# Substitutions in a minibinder against N-(5'-phosphoribosyl)anthranilate isomerase

The target is N-(5'-phosphoribosyl)anthranilate isomerase from Bacteroidota, an enzyme of tryptophan biosynthesis. The site is a mostly helical surface that mixes aromatic and aliphatic side chains with charged ones.

Target sequence, possibly one domain of the protein: MKIKVCGMRDADNIRQLLALNPDYVGFIFYPPSLRYVGGDFPVEVSALVTGAKKVGVFVDADFADMREIIFHHKLDAVQLHGKETPGECWLHRSLGLTVIKAFAIDEQFDFSVLEPYVDAVDYFLFDTKTPQHGGSGVKFNWDILKNYNNAKPVFLSGGIGEDDVAAIRALTHLDIHAVDVNSRFEVSPGVKDVDKLKRFFDQIKQTSWDR

Starting minibinder, 67 residues: MSLFDMFEFSEEAKEIARRLLELYKVAYPSEEEKKEMDRLGEKLRETYTLEQISAILTPEELRELQK

The two are predicted to dock like this:
Amino acid sequence: MKIKVCGMRDADNIRQLLALNPDYVGFIFYPPSLRYVGGDFPVEVSALVTGAKKVGVFVDADFADMREIIFHHKLDAVQLHGKETPGECWLHRSLGLTVIKAFAIDEQFDFSVLEPYVDAVDYFLFDTKTPQHGGSGVKFNWDILKNYNNAKPVFLSGGIGEDDVAAIRALTHLDIHAVDVNSRFEVSPGVKDVDKLKRFFDQIKQTSWDR
Amino acid sequence: MSLFDMFEFSEEAKEIARRLLELYKVAYPSEEEKKEMDRLGEKLRETYTLEQISAILTPEELRELQK
């Protein structure tokens, strides 16, 4: 099971995170977010990320702006967290990017809406439905995921904290590619508590004999 | 010279990029449109890296085509 750490922006905080060997590092390019990287996010900061994939998180972004950000920061993946269509996803994937399409999950979520996206993306991301896009720190009821058919491997997101490892591992029916963590591991928006992350990383990597 | 001027692209490659941008506007592509996008994307990737493909149209060209 892989680990994505989202909402990074501070150079020293990123250096500390990289010592934990994350699989994905997420940068939020959505100005309304409390974890927005800022309009002048330096290439030198994103370039610190080696050994992990760089994920740009976008919400209904202007295509030209998005392409400029992808090029400037040499992003490996896009996480489309808005109302982006299957066609939009397909285009990014056709151009060689890893495509993650995020869906906001609540008790009434209709999993059939995923069907047009299956061939258009590399992964789905399941996040808690809120009035704002992502990053709320609130979990949705994971029992609803029994209704998902595993057509694509997923990023499990939304309110994941350090005490959730056993519950995540109990989701044996779900093809979890990665867990996505953010606000529950923060000192403040955009600043991760690396000691708390280290404890979570150690639990995810824990062997069965250590239990 | 901007980073977008670092690479030289054939006119064919620019036409492929413009066609892909038109297909971008199709929210629910047909099976034929899906095959077209895959074929065109593969053509670009045969010759160009992901970094080069990210720069194939300038930001000005992209914004003009989105209007």

One stretch of the target's site runs from F63 through R67 and F71 to L75. Another runs from T85 through W90 and L91 to L97, with P116 nearby.

Each candidate adds substitutions to the running best, initially the starting design, and is compared with it. All structures and outcomes are computed predictions, not measurements.

## Candidate 1: K34Q + S54L

In the binder, K34 of helix 2 lies against target W90, and S54 of helix 3 touches target F71. With glutamine and leucine in their places, the candidate ranks far better and becomes the running best.

Q34 still meets W90. L54 reaches target R67 and I70 as well as F71, and its backbone hydrogen-bonds to R67. Leucine probably fills a hydrophobic space that serine leaves open, although its effect cannot be separated from that of K34Q.

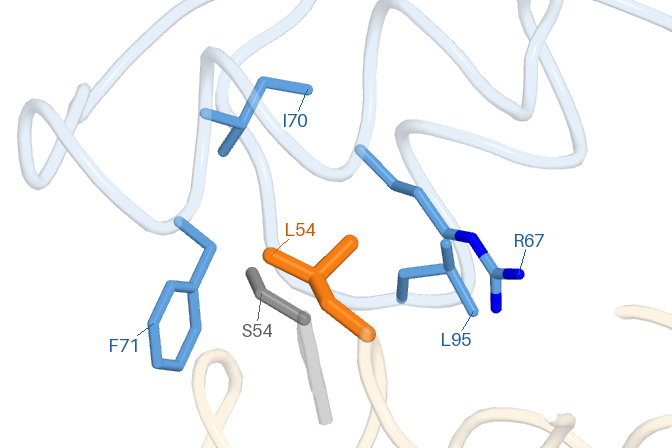
Binder S54L beside target R67, I70, F71 and L95, with the old side chain gray, the new one orange and target residues blue. These views use one predicted model apiece and draw its polar contacts as dashes; the text counts only contacts that most of the models share.

## Candidate 2: A27T + R45Q

Binder loop residue A27 touches target T85 and shares a backbone hydrogen bond with G87. R45, in helix 2, rests against target L95 and hydrogen-bonds to the S94 backbone. The pair is computed to be unfavorable and is dropped.

T27 and Q45 preserve all these interactions, so the contacts do not explain the decline.

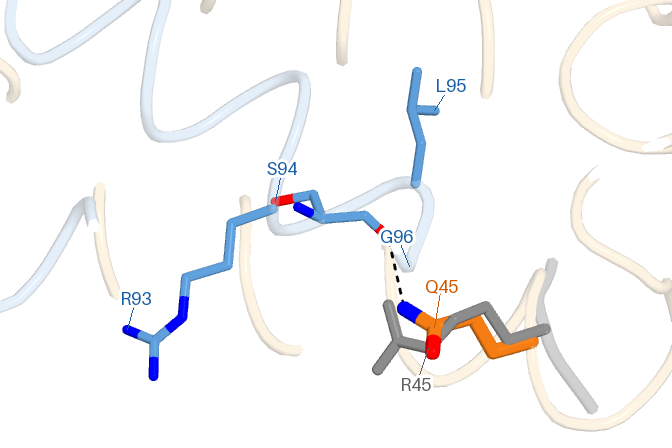
Binder R45Q beside target R93, S94, L95 and G96.

## Candidate 3: L3Y + D38Q

L3, in the binder's N-terminal loop, touches target F71, while D38 of helix 2 contacts and hydrogen-bonds to target W90. The candidate ranks about the same, and the running best stands.

Y3 retains F71 and adds a hydrogen bond to target E68, whereas Q38 only grazes W90 and S94. The gain and loss may cancel, or neither may matter much.

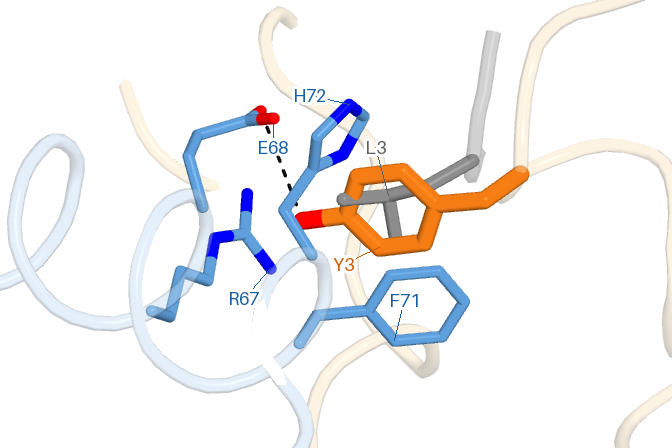
Binder L3Y beside target R67, E68, F71 and H72.

## Candidate 4: Y24W + R45V

Y24, in binder helix 1, lies against target F63, E88 and L91 and hydrogen-bonds to E88. R45 engages target S94 and L95. This combination ranks far worse and is discarded.

W24 keeps the same neighbors but loses the hydrogen bond. V45 loses the bond to S94 and scarcely reaches the target, plausibly because valine is short and has no side-chain donor. Either substitution could be responsible.

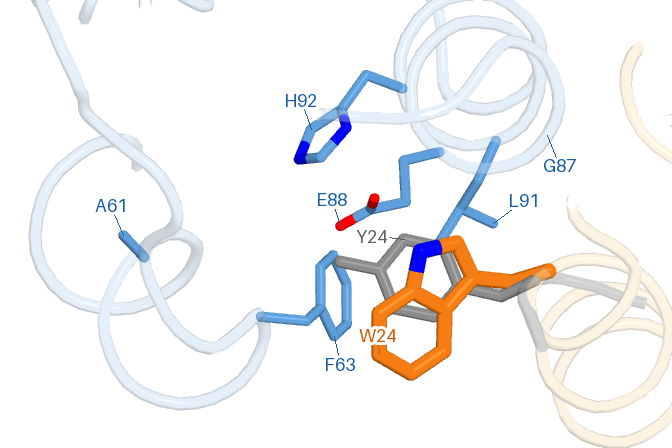
Binder Y24W near target F63, E88 and L91.

## Candidate 5: Y24K + M37Y

Lysine now replaces the binder tyrosine that meets target F63, E88 and L91. In helix 2, tyrosine replaces M37, which lies across target W90 and L91. The result is computed to be favorable, and both substitutions enter the running best.

K24 touches E88 and L91 without the hydrogen bond, so that bond appears dispensable. Y37 retains W90 and L91 and hydrogen-bonds to the target G87 backbone, while binder P29 gains contact with target P86 and W90. An aromatic ring at 37 may cover this hydrophobic patch better than methionine does.

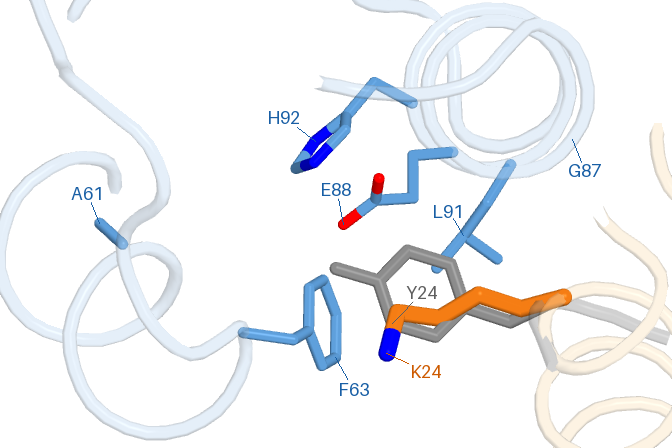
Binder Y24K near target F63, E88 and L91.

## Candidate 6: Y28M + G41V

Binder loop residue Y28 rests on target P86 and P116, and G41 of helix 2 just brushes target S94. The candidate ranks far worse and is not kept.

No reliable complex is predicted, leaving no new contacts to inspect. Valine may crowd a spot where glycine lets the helices approach closely, but Y28M could also contribute.

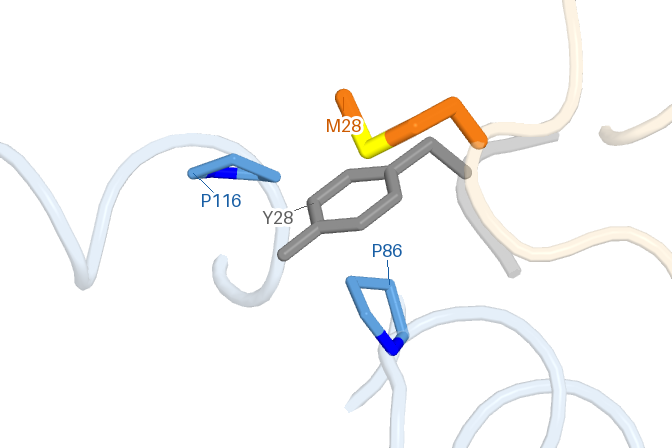
Binder Y28M overlaid on the earlier design's pose, beside target P86 and P116.

## Candidate 7: Q34G + G41Y + L62N

Binder Q34 touches target W90, G41 sits near target S94, and L62 of helix 4 contacts target F63 and A64. Together the substitutions are computed to be strongly unfavorable, leaving the running best unchanged.

The binder's placement becomes uncertain. Each change has a plausible cost: glycine can destabilize a helix, tyrosine needs much more room at 41, and asparagine brings a polar group to a nonpolar contact.

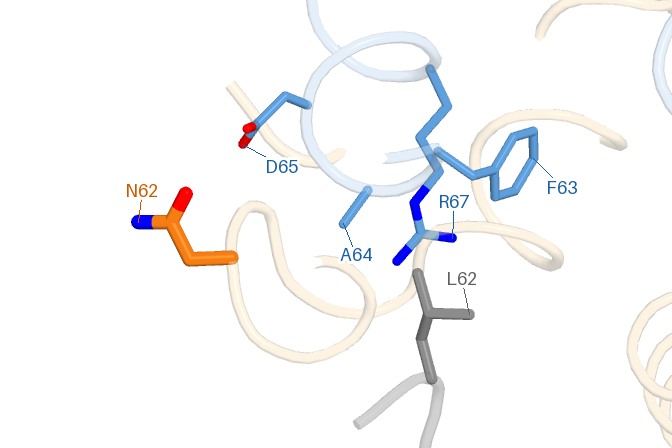
Binder L62N overlaid on the earlier design's pose, beside target F63, A64, D65 and R67.

## Candidate 8: Y28I + T58D

Binder Y28 spans target P86 and P116, while T58, in the loop after helix 3, hardly meets target R67. The ranking is essentially unchanged, and neither substitution is retained.

I28 keeps P86 but loses P116, and D58 forms a salt bridge with R67. The bridge may offset the lost packing, or both may be minor, since exposed charges already interact well with water.

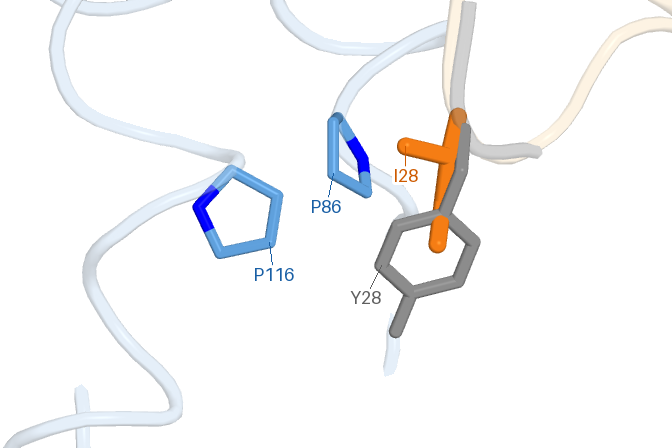
Binder Y28I beside target P86 and P116.

## Candidate 9: L3V + F4L + L54M

The binder's L3 touches target F71, its loop neighbor F4 touches R67, and L54 sits among target R67, I70 and F71. This candidate ranks worse and is set aside.

V3 still meets F71, but L4 has no stable contact. M54 keeps the backbone hydrogen bond and trades packing against R67 for target L95 and L97, while binder R45 and L50 lose L95. The cost may come from removing the ring at 4 or from methionine disturbing its neighbors.

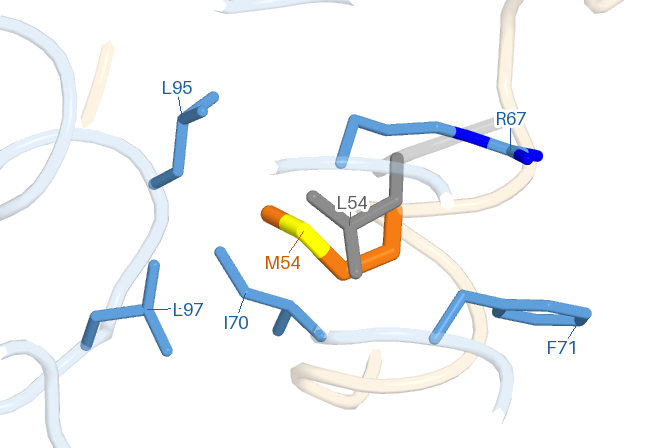
Binder L54M beside target R67, I70, F71, L95 and L97.

## Candidate 10: F4Y + Y37F + A55T

Binder F4 lies against target R67. Y37 covers target W90 and L91 and hydrogen-bonds to G87, while A55 of helix 3 has no consistent partner. The candidate ranks better and takes over as the running best.

Y4 contacts and hydrogen-bonds to target R67 and E68, and T55 reaches target F71. F37 gives up the G87 bond but retains W90 and L91, and its backbone hydrogen-bonds to target S94. The ring thus seems more important than the hydroxyl at 37, whereas a hydroxyl at 4 suits the charged surroundings. No single substitution can be credited.

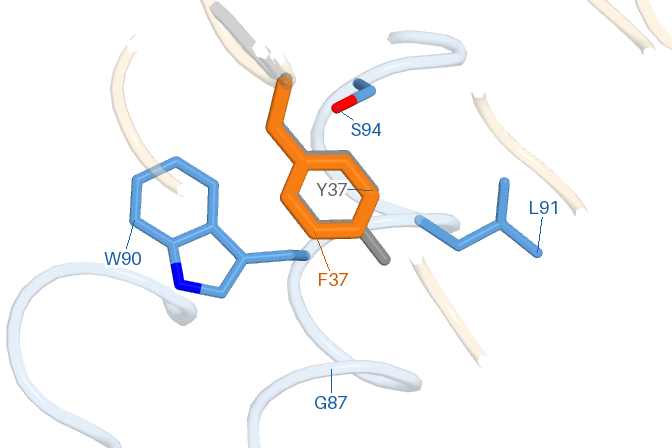
Binder Y37F beside target G87, W90, L91 and S94.

## Candidate 11: F7L + L50A

Binder loop residue F7 only skims target F71, whereas L50 of helix 3 nestles against target L95 and L97. Shrinking both is computed to be highly unfavorable, and the pair is rejected.

The prediction yields no dependable arrangement. Alanine is probably too short to cover the target's leucines, and F7 may support the binder's own structure.

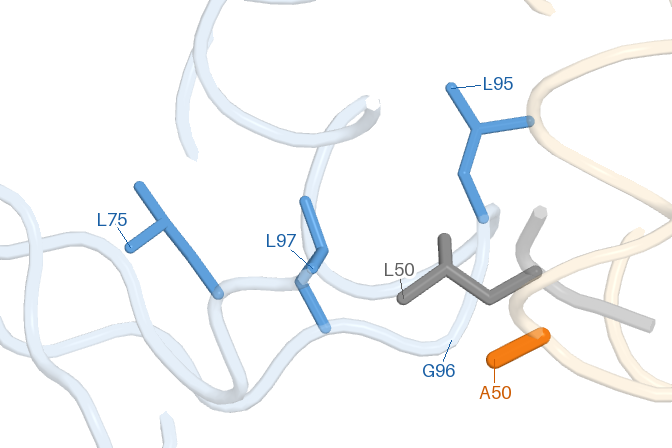
Binder L50A beside target L75, L95, G96 and L97.

## Candidate 12: A27N + F37N + L54W

Binder A27 meets target T85 and G87, F37 covers target W90 and L91, and L54 fits against target R67, I70 and F71. The candidate ranks far worse, so the running best holds.

Without a trustworthy pose, explanations are tentative. Asparagine at 37 removes a broad hydrophobic surface, and tryptophan may be too bulky at 54. The part played by A27N is unknown.

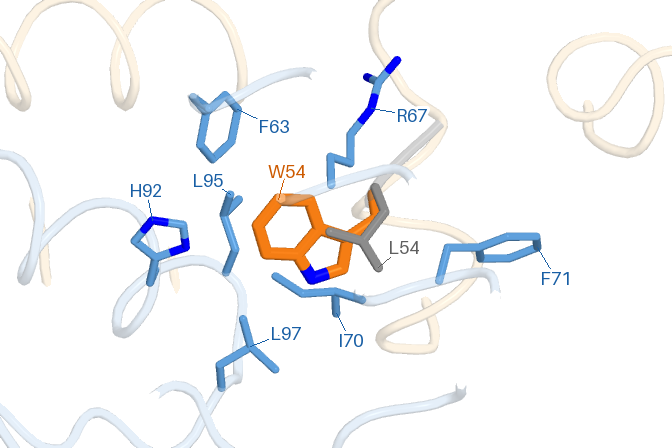
Binder L54W near target R67, I70, F71, L95 and L97.

## Candidate 13: L21I + Y28F

L21 of binder helix 1 touches target F63 and L91, and Y28 touches target P86 and P116. The pair is computed to be roughly neutral and is not carried forward.

I21 and F28 keep the same partners. Both positions seem to accept conservative changes, and the hydroxyl at 28 probably adds little.

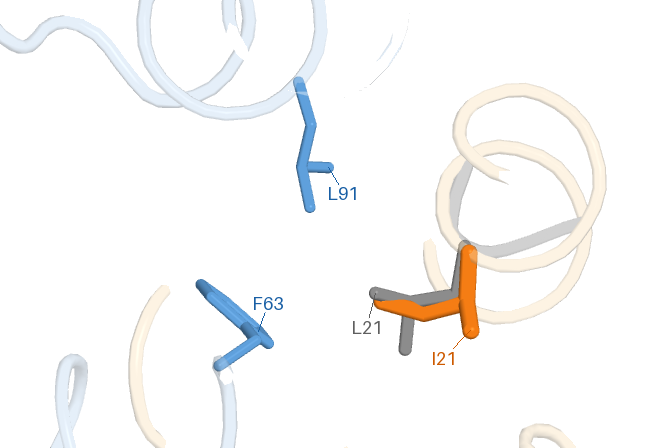
Binder L21I beside target F63 and L91.

## Candidate 14: F7H + P29L + L50G

Binder F7 lies at the edge of target F71, loop residue P29 fits against target P86, G87 and W90, and L50 covers target L95 and L97. The result ranks far worse and is discarded.

The binder cannot be placed with confidence. Glycine removes the side chain at 50 and may loosen helix 3, losing proline may relax the loop, and histidine makes position 7 more polar. Any of these could contribute.

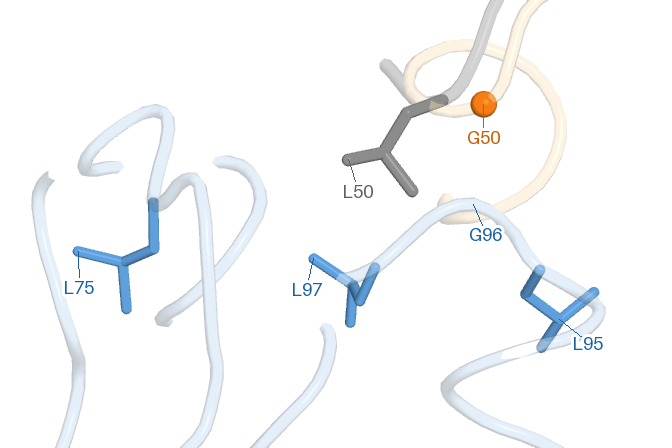
Binder L50G beside target L75, L95, G96 and L97.

## Candidate 15: F7L + D38Y

Binder F7 makes marginal contact with target F71, and D38 leans on target W90. These substitutions are computed to be strongly unfavorable and are not adopted.

L7 has no lasting contact, and Y38 leaves W90 and only brushes target S94. Nearby in the binder's N-terminal loop, L3 loses target H72, Y4 loses its hydrogen bond to target R67, and M6 loses target F71. This suggests that F7 organizes the loop, although a poor fit of tyrosine at 38 is also possible.

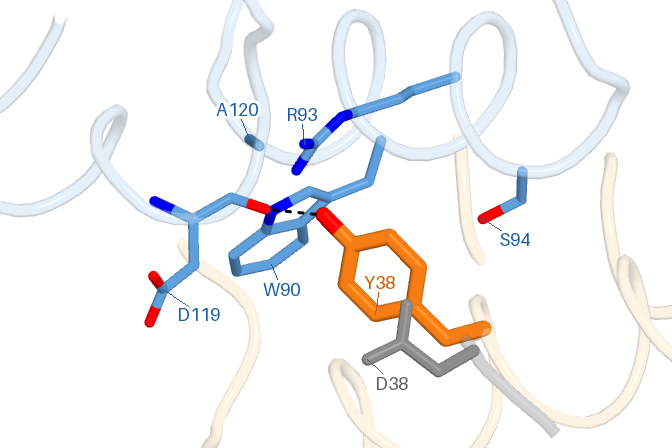
Binder D38Y near target W90, R93, S94 and D119.

## Candidate 16: Y28E + R45V

Binder Y28 lies on target P86 and P116, while R45 touches target L95 and hydrogen-bonds to the S94 backbone. The candidate ranks far worse and is dropped.

No well-defined complex emerges. Glutamate would put a charge against nonpolar proline rings, and valine cannot reproduce arginine's reach. Every candidate that replaces R45 ranks worse, even when glutamine keeps the hydrogen bond, so length or charge may matter. Each also carries another substitution, however.

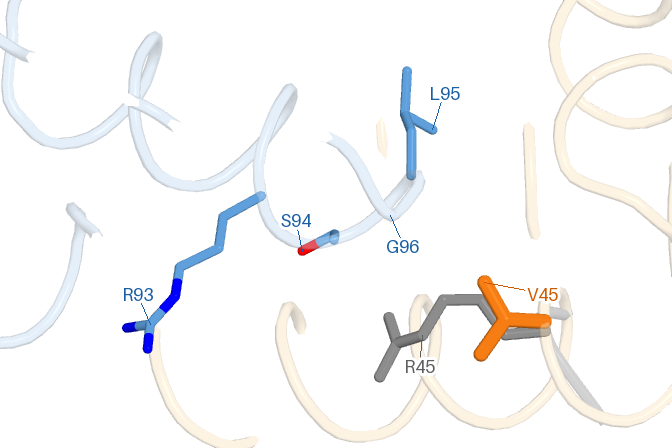
Binder R45V overlaid on the earlier design's pose, beside target R93, S94, L95 and G96.

## What the predictions favor

The best design overall is candidate 10, which ranks far better than the start and differs from it by F4Y + Y24K + K34Q + M37F + S54L + A55T.

Final sequence: MSLYDMFEFSEEAKEIARRLLELKKVAYPSEEEQKEFDRLGEKLRETYTLEQILTILTPEELRELQK

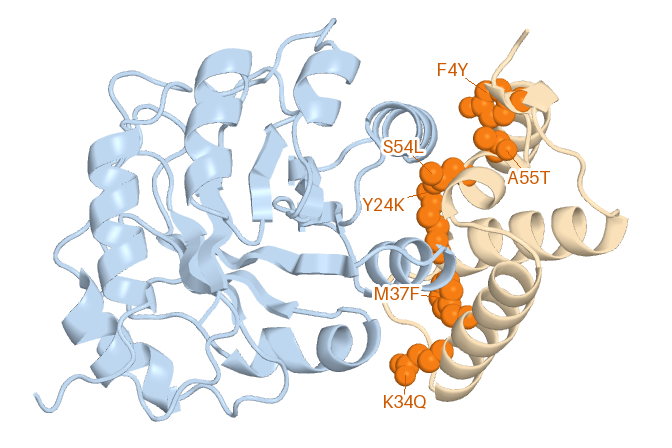
The final complex, with the target pale blue, the binder pale orange and side chains that differ from the start as orange spheres.

Because substitutions always come in groups, preferences at single positions are inferences. The predictions chiefly favor well-fitted hydrophobic side chains on the binder: leucine at 54 against target R67, I70 and F71, an aromatic ring at 37 over target W90 and L91, and leucine at 50 against target L95 and L97.

Around this core, they favor tyrosine at 4 for target R67 and E68, and arginine at 45 for the target S94 backbone. The binder loop from A27 to P29 follows target T85 to G87, with tyrosine, phenylalanine or isoleucine tolerated at 28. Phenylalanine at 7 appears worth keeping despite its slight direct contact.

The predictions disfavor designs that shrink binder positions 7, 45 or 50, enlarge G41, or put methionine or tryptophan at 54. Glutamate at 28, asparagine at 37 or 62, and tyrosine at 38 likewise appear only in candidates that rank far worse.